The target is preprotein translocase subunit SecB from Companilactobacillus.

Target sequence: MNTEQNKSILEFTNPVLKRAIFQPNPKFDKKNSKNIKMNLKTSNSGIDTKLEYHSSDVVLTVTNISSDDSLSSNEDPFVLIVSMAARFRWPESTPKDVEESFVRTNAPSLLLSYIRPLVSNITGLSEFGIQNIPFIDFTNSIED

Starting antibody Fv, numbered sequentially along each chain: VH: DVQLQESGPSLVKPSQTLSLTCSVTGDSITRGGWSWIRKFPGNRLEYMGYVSYFGFPYYNPSLKSRISITRDTSKNQYYLDLNSVTTEDTATYYCANEHFEYWGQGTLVTVSA VL: DIVLTQSPATLSVTPGNSVSLSCRASQSVDFYLHWYQQKSHESPRLLIKFFLLRDSGIPSRFSGSGSGTDFTLSINSVETEDFGMYFCQQDDSLPYTFGGGTKLEIK

Here is the predicted structure of the unmutated complex.
Amino acid sequence: MNTEQNKSILEFTNPVLKRAIFQPNPKFDKKNSKNIKMNLKTSNSGIDTKLEYHSSDVVLTVTNISSDDSLSSNEDPFVLIVSMAARFRWPESTPKDVEESFVRTNAPSLLLSYIRPLVSNITGLSEFGIQNIPFIDFTNSIED
Amino acid sequence: DVQLQESGPSLVKPSQTLSLTCSVTGDSITRGGWSWIRKFPGNRLEYMGYVSYFGFPYYNPSLKSRISITRDTSKNQYYLDLNSVTTEDTATYYCANEHFEYWGQGTLVTVSA
Amino acid sequence: DIVLTQSPATLSVTPGNSVSLSCRASQSVDFYLHWYQQKSHESPRLLIKFFLLRDSGIPSRFSGSGSGTDFTLSINSVETEDFGMYFCQQDDSLPYTFGGGTKLEIK
Repeated sequence: MNTEQNKSILEFTNPVLKRAIFQPNPKFDKKNSKNIKMNLKTSNSGIDTKLEYHSSDVVLTVTNISSDDSLSSNEDPFVLIVSMAARFRWPESTPKDVEESFVRTNAPSLLLSYIRPLVSNITGLSEFGIQNIPFIDFTNSIED
Repeated sequence: DVQLQESGPSLVKPSQTLSLTCSVTGDSITRGGWSWIRKFPGNRLEYMGYVSYFGFPYYNPSLKSRISITRDTSKNQYYLDLNSVTTEDTATYYCANEHFEYWGQGTLVTVSA
Repeated sequence: DIVLTQSPATLSVTPGNSVSLSCRASQSVDFYLHWYQQKSHESPRLLIKFFLLRDSGIPSRFSGSGSGTDFTLSINSVETEDFGMYFCQQDDSLPYTFGGGTKLEIK
């Protein structure tokens, strides 16, 4: 299979790392530890229609922190924050519902494919053990 | 060791365009996004917008298309243009990186007749 | 736009005492809340990022806490170099916004 022959209409720039923070919690106490949960957030710059194609900057952020927890908690072994971004583009003739899916579903899914190995490597090199992000269904966030 | 420095006029007349330059040293502006922020008399800060890592702008809707943010990667500079200024645009203008970790020194721009 | 409301507007304190500064968001900003210090004639300085992480070189007497819409900057044993303006800032949603500030002044 030749990649030019099966190229998707959704194109993207090489993803870039915007933030990578890993900070061990000096107050961590194994007696009070909780399961590590990863939270994901997407954002975008809106859809730019000024060119012969439509485009948007899309960012995906993965973190284990929550507004209900703080680093001062002795239950969290570390703080991890990873953000990656790319500019996505597609033909201006693309139906509106499809282009919203590109921005809200396909782009985040692609960015996650770059974030997963980074999170695995960072946490796997730590004293706290490897953390792997499961499959994520971004289609549910679009419908709400 | 990234450093940002604003330059441009300190006095602009009403109805004119305010044009500022941010010169970045210690890193390439192609390696990140870059913002403009202003601080009004009375200590109110307003985020004006950015030019992204990919060279595309975002503008605060409050500026109603009066604003333009561009960059010149060959000069390692990015720019603010604010059209049709009034005395209400008198402020200290800052350039900063996308995450507001590095700020320029700020430049006071006064808009008066 | 997300409105960040800081209180009190002015806080007078004797050096050595501890203080807490409040920032309330008009809707959840999740963990995207940051704190800045600005002294007279200086640029803003990042203190606390993501509501709880001290930036590099920030003294341990500064700490942050909060939950979604309610955030606190705490300064234990205020020192004379700490007087100035303090701002919270959110980058959860565009346009990014700043709080109105709290002036920390010597009593």

Every effect on binding described here, like every structure, comes from computation rather than experiment.

## Design 1: heavy 99 and light 92

Heavy H99F in CDR-H3, together with light D92W in CDR-L3, is predicted to stabilize the complex. Heavy His99 hydrogen-bonds to target Arg19 and rests against it; phenylalanine loses the bond but lies against both Lys18 and Arg19. Light Trp92 trades a salt bridge with target Lys41 for side-chain packing and a backbone hydrogen bond. Aromatic rings may suit the long hydrocarbon stems of these basic residues, though neither change can be credited alone. Both enter the parent sequence.

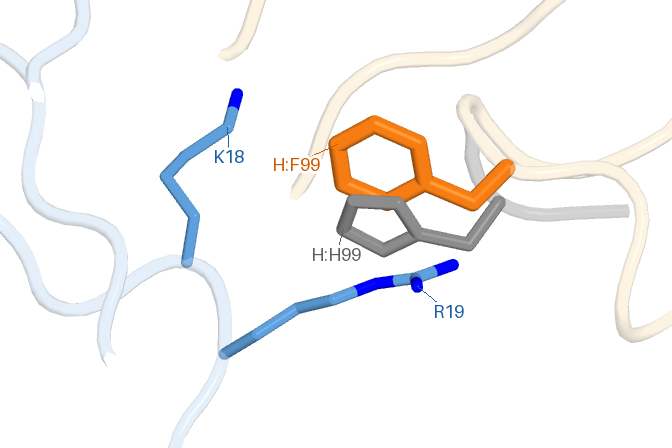
Heavy H99F beside target Lys18 and Arg19, with the old side chain gray, the new one orange and target residues blue. In every panel, a dashed line is a polar contact in that particular model; only those that persist from model to model count as bonds in the text.

## Design 2: heavy 56 and light 92

Combining heavy F56H in CDR-H2 with the reversion light W92D underperforms the parent sequence in silico. Histidine still leans on target Arg87, and aspartate restores the salt bridge to target Lys41 while keeping the backbone bond. Reduced aromatic surface at either site could be responsible. Neither change is kept.

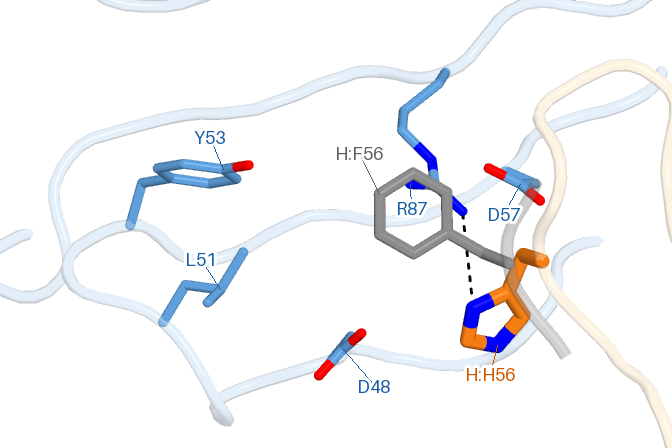
Heavy F56H with target Asp48, Leu51, Tyr53, Asp57 and Arg87.

## Design 3: light 91

Light D91E, in CDR-L3, is favored by the calculation. Light Asp91 pairs with target Arg19 in the starting design but has no persistent partner in the parent sequence. Glutamate recovers that salt bridge, plausibly because it reaches one carbon farther. Heavy Phe54 also picks up target Val16, and light Tyr32 meets target Thr61. The change is carried forward.

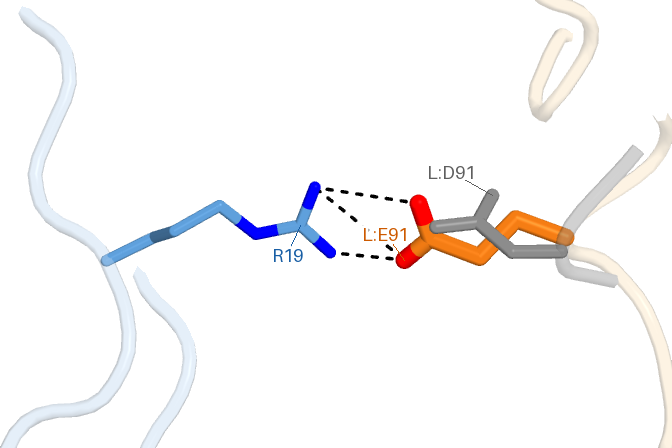
Light D91E beside target Arg19.

## Design 4: heavy 99

With heavy F99Y, predicted binding is essentially unchanged. Tyrosine stays against target Arg19 but leaves Lys18, and heavy Phe54 loses target Val16. The added hydroxyl finds no bonding partner, so phenylalanine stays.

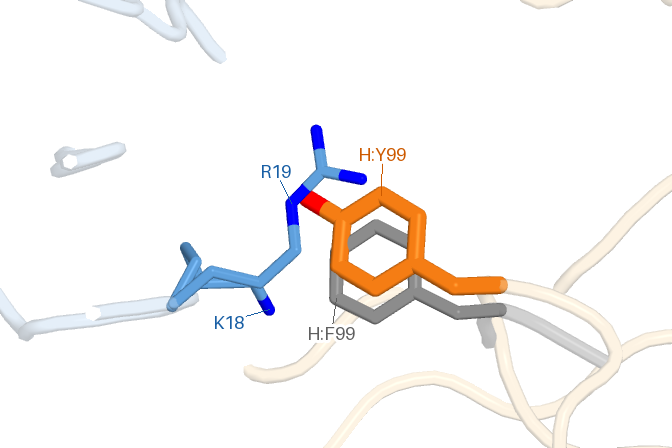
Heavy F99Y near target Lys18 and Arg19.

## Design 5: light 51

The calculation is indifferent to light F51D in CDR-L2. Phenylalanine only grazes target Ile65, and aspartate makes no lasting contact, suggesting a peripheral position. Although light Glu91 gains a backbone hydrogen bond to target Lys41, the change is not adopted.

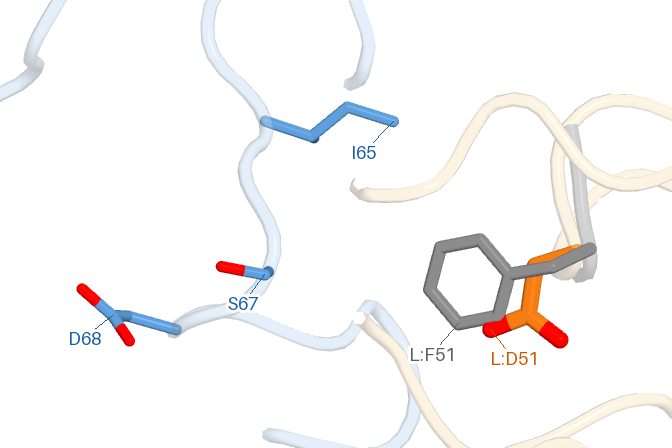
Light F51D with target Ile65, Ser67 and Asp68.

## Design 6: heavy 54

Heavy F54Y, in CDR-H2, is expected to give a weaker binder. Phenylalanine nestles among target Thr13, Val16, Asp57, Ala85, Ala86 and Arg87. Tyrosine hydrogen-bonds to Thr13 and the backbones of Asn14 and Ala85, but no longer packs against Val16, Asp57 or Ala85. The new bonds apparently fail to repay the poorer fit and the cost of taking a hydroxyl out of water. Phenylalanine is retained.

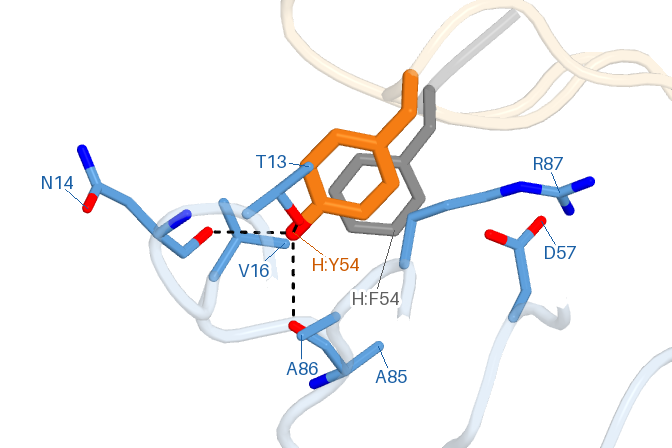
Heavy F54Y among target Thr13, Asn14, Val16, Asp57, Ala85, Ala86 and Arg87.

## Design 7: heavy 33

The calculation disfavors heavy G33I in CDR-H1, and it is dropped. Glycine has no regular contact with the target, and isoleucine merely brushes target Lys18. The contacts do not explain the loss; a branched side chain may strain the loop.

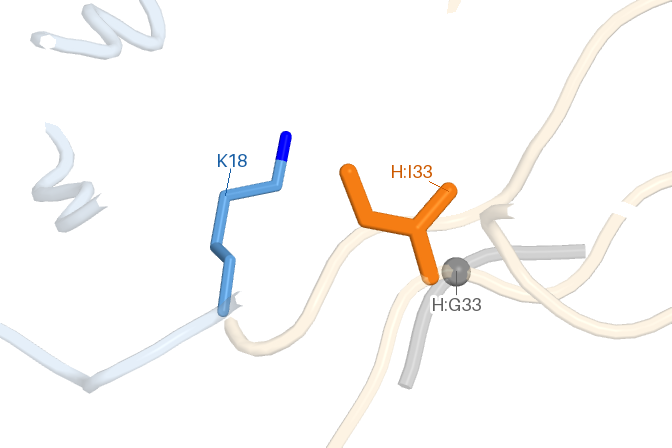
Heavy G33I near target Lys18.

## Design 8: light 91

Light E91W is predicted to destabilize the complex severely and is discarded. Tryptophan cannot form glutamate's salt bridge with target Arg19, and its bulk may crowd the site. The variant cannot be placed reliably on the target, so its contacts are unknown.

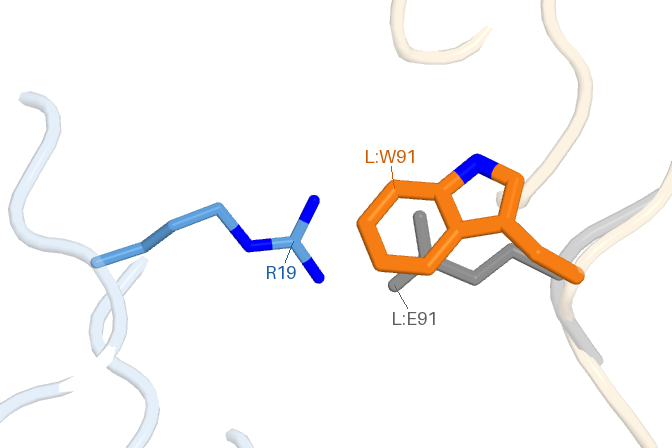
Light E91W beside target Arg19, with the variant superimposed on the parent sequence's pose.

## Design 9: heavy 54

Heavy F54G underperforms in silico. Glycine gives up all of the ring's contacts, and a new hydrogen bond from heavy Tyr53 to target Thr13 seems insufficient compensation. Taken with the tyrosine result, this suggests a pocket best filled by a plain nonpolar ring. The parent sequence stands.

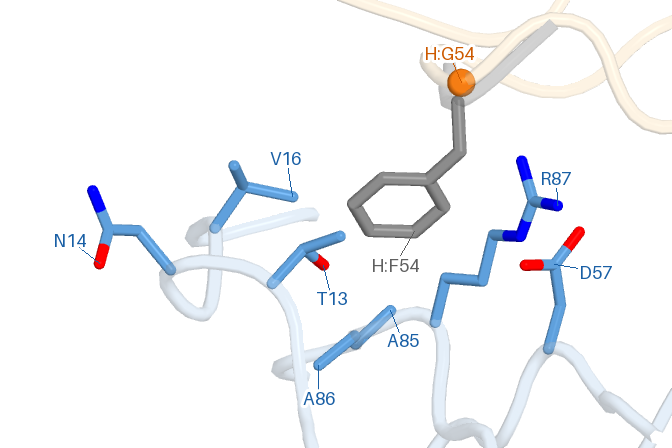
Heavy F54G amid target Thr13, Asn14, Val16, Asp57, Ala85, Ala86 and Arg87.

## Design 10: heavy 56

A weaker binder is expected from heavy F56P, which is set aside. Proline abandons target Arg87 and only skims Asp48 and Asp57. Heavy Ser52 loses its hydrogen bond to target Asp57, heavy Phe54 leaves target Thr13, and heavy Phe99 leaves target Lys18. This spread suggests that proline distorts CDR-H2 as well as removing a ring.

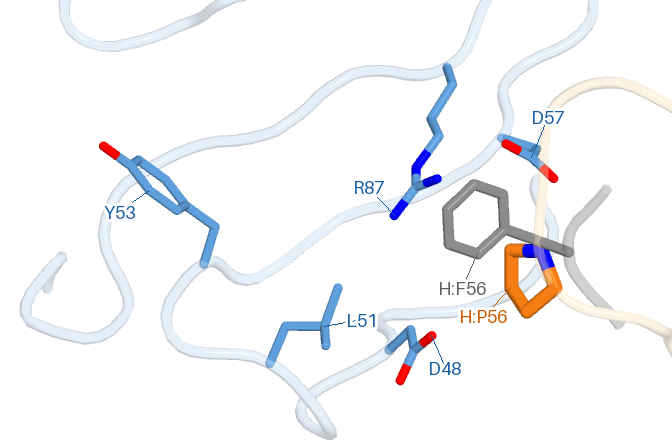
Heavy F56P with target Asp48, Leu51, Tyr53, Asp57 and Arg87.

## Design 11: heavy 52

Heavy S52I, in CDR-H2, is disfavored by the calculation. Serine hydrogen-bonds to target Asp57, whereas isoleucine presses hydrocarbon against that acidic residue, probably leaving its charge less well satisfied. Heavy Phe56 gains target Asp48, but heavy Phe99 loses target Lys18. Serine stays.

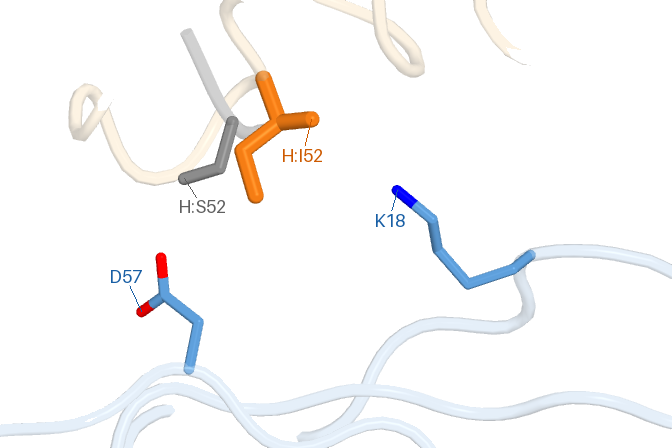
Heavy S52I with target Lys18 and Asp57.

## Design 12: light 50

Light F50V, in CDR-L2, performs on a par with the parent sequence in silico. Phenylalanine lies against target Arg19 and Ile81, which valine scarcely reaches. Neighbors may compensate: light Phe31 shifts from target Thr63 to Ser67 and Leu71, while light Phe51 takes up target Thr63. The change is not kept.

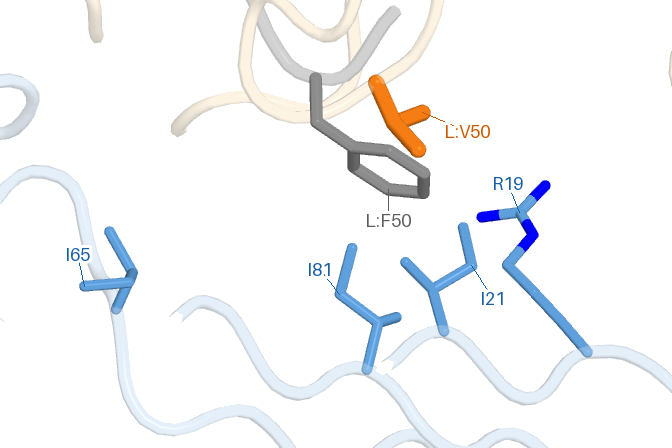
Light F50V with target Arg19, Ile21, Ile65 and Ile81.

## Design 13: light 32

Light Y32F, in CDR-L1, is predicted to leave the stability of the complex about the same. Either ring rests on target Lys41 and Thr61, so the hydroxyl appears dispensable. Light Phe31 gains target Thr61 while heavy Phe54 loses target Val16. Tyrosine remains.

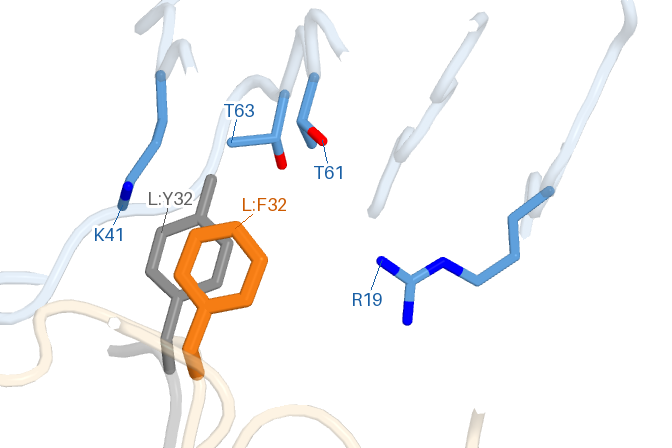
Light Y32F with target Arg19, Lys41, Thr61 and Thr63.

## Design 14: light 31

Light F31I, in CDR-L1, outperforms the parent sequence in silico. Isoleucine keeps phenylalanine's contacts with target Thr63 and Ile65 and adds Ser66 and Ile81. Light Asp30 now touches and hydrogen-bonds to target Ser66 and makes a backbone bond to Ser67, although light Leu52 loses target Leu71. The compact side chain probably lets the loop settle closer. It joins the parent sequence.

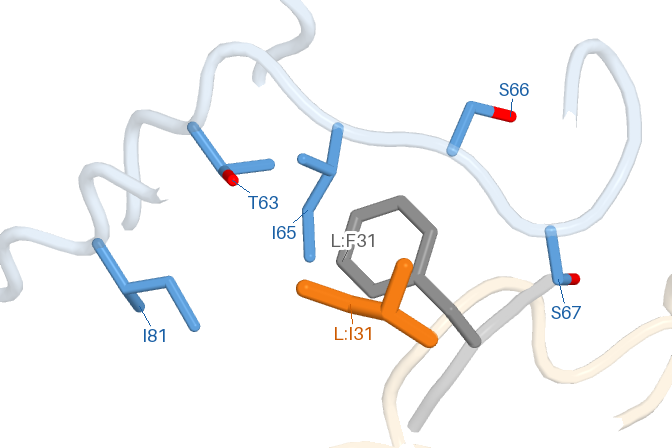
Light F31I among target Thr63, Ile65, Ser66, Ser67 and Ile81.

## Design 15: heavy 56

Heavy F56Y makes no clear difference to the calculation and is not adopted. Both rings lie against target Arg87. Unlike heavy 54, this position seems to have room for a hydroxyl.

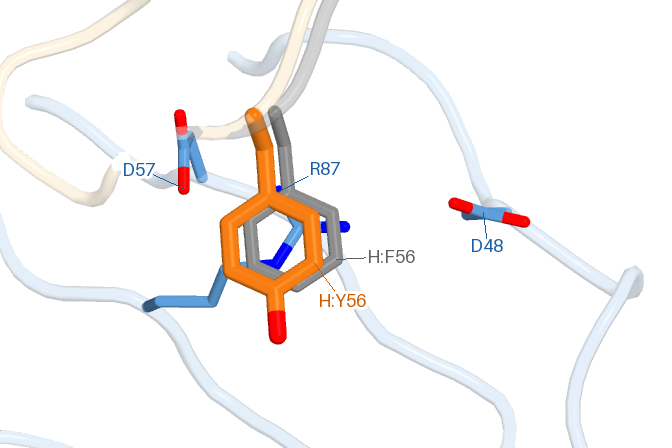
Heavy F56Y with target Asp48, Asp57 and Arg87.

## Design 16: light 30 and 32

Light D30S with light Y32R, both in CDR-L1, is expected to make a much weaker binder. Despite lying near target Asp68, light Asp30 hydrogen-bonds to target Ser66 and Ser67; serine only grazes Ser67. Light Arg32 keeps tyrosine's packing on target Lys41 and Thr61 and hydrogen-bonds to Thr61, but brings positive charge close to Arg19 and Lys41. Light Ile31 loses target Ile81 and light Glu91 its backbone bond to target Lys41, while light Leu52 regains target Leu71. Lost bonds and repulsion may both contribute. Neither change is kept.

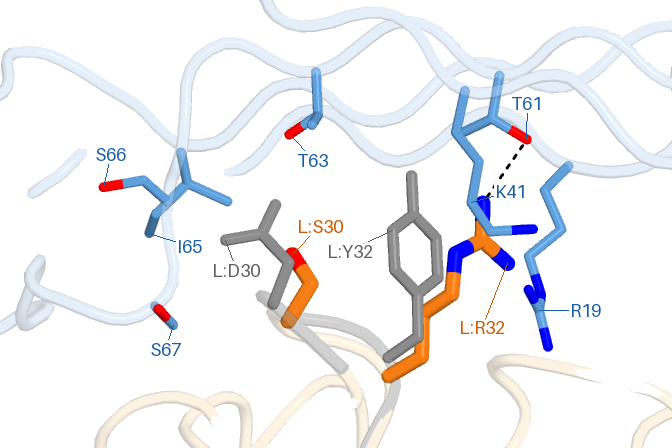
Light Y32R and D30S with target Arg19, Lys41, Thr61, Thr63, Ile65, Ser66 and Ser67.

## What the predictions favor

Design 14 is the best overall, carrying heavy H99F and light F31I, D91E and D92W. Its interface is confidently modelled, and it is expected to bind far more strongly than the starting design.

Final sequence: VH: DVQLQESGPSLVKPSQTLSLTCSVTGDSITRGGWSWIRKFPGNRLEYMGYVSYFGFPYYNPSLKSRISITRDTSKNQYYLDLNSVTTEDTATYYCANEFFEYWGQGTLVTVSA VL: DIVLTQSPATLSVTPGNSVSLSCRASQSVDIYLHWYQQKSHESPRLLIKFFLLRDSGIPSRFSGSGSGTDFTLSINSVETEDFGMYFCQQEWSLPYTFGGGTKLEIK

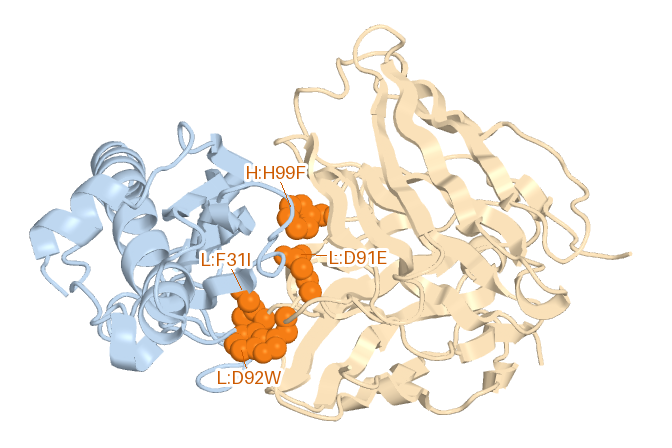
The final complex, with the target pale blue, the binder pale orange and side chains that differ from the start as orange spheres.

Around target Lys18, Arg19 and Lys41, the predictions favor acids combined with aromatic rings. Light Glu91 reaches Arg19, and heavy Glu98, never varied, pairs with Lys18. Heavy Phe99 and light Trp92 are favored as a pair, and light 32 accepts tyrosine or phenylalanine.

In CDR-H2, they favor phenylalanine at heavy 54, a small hydrogen-bond donor at heavy 52 for target Asp57, and phenylalanine or tyrosine at heavy 56 against target Arg87. In CDR-L1, compact, nonpolar Ile31 suits target Thr63, Ile65 and Ile81, with light Asp30 bonding to the adjacent serines. Light 50 and 51 appear more forgiving.

The calculations argue against tryptophan at light 91, tyrosine or glycine at heavy 54, proline at heavy 56, and isoleucine at heavy 33 or 52. Positive charge at light 32 and loss of light Asp30 are also suspect, though they are only tested together.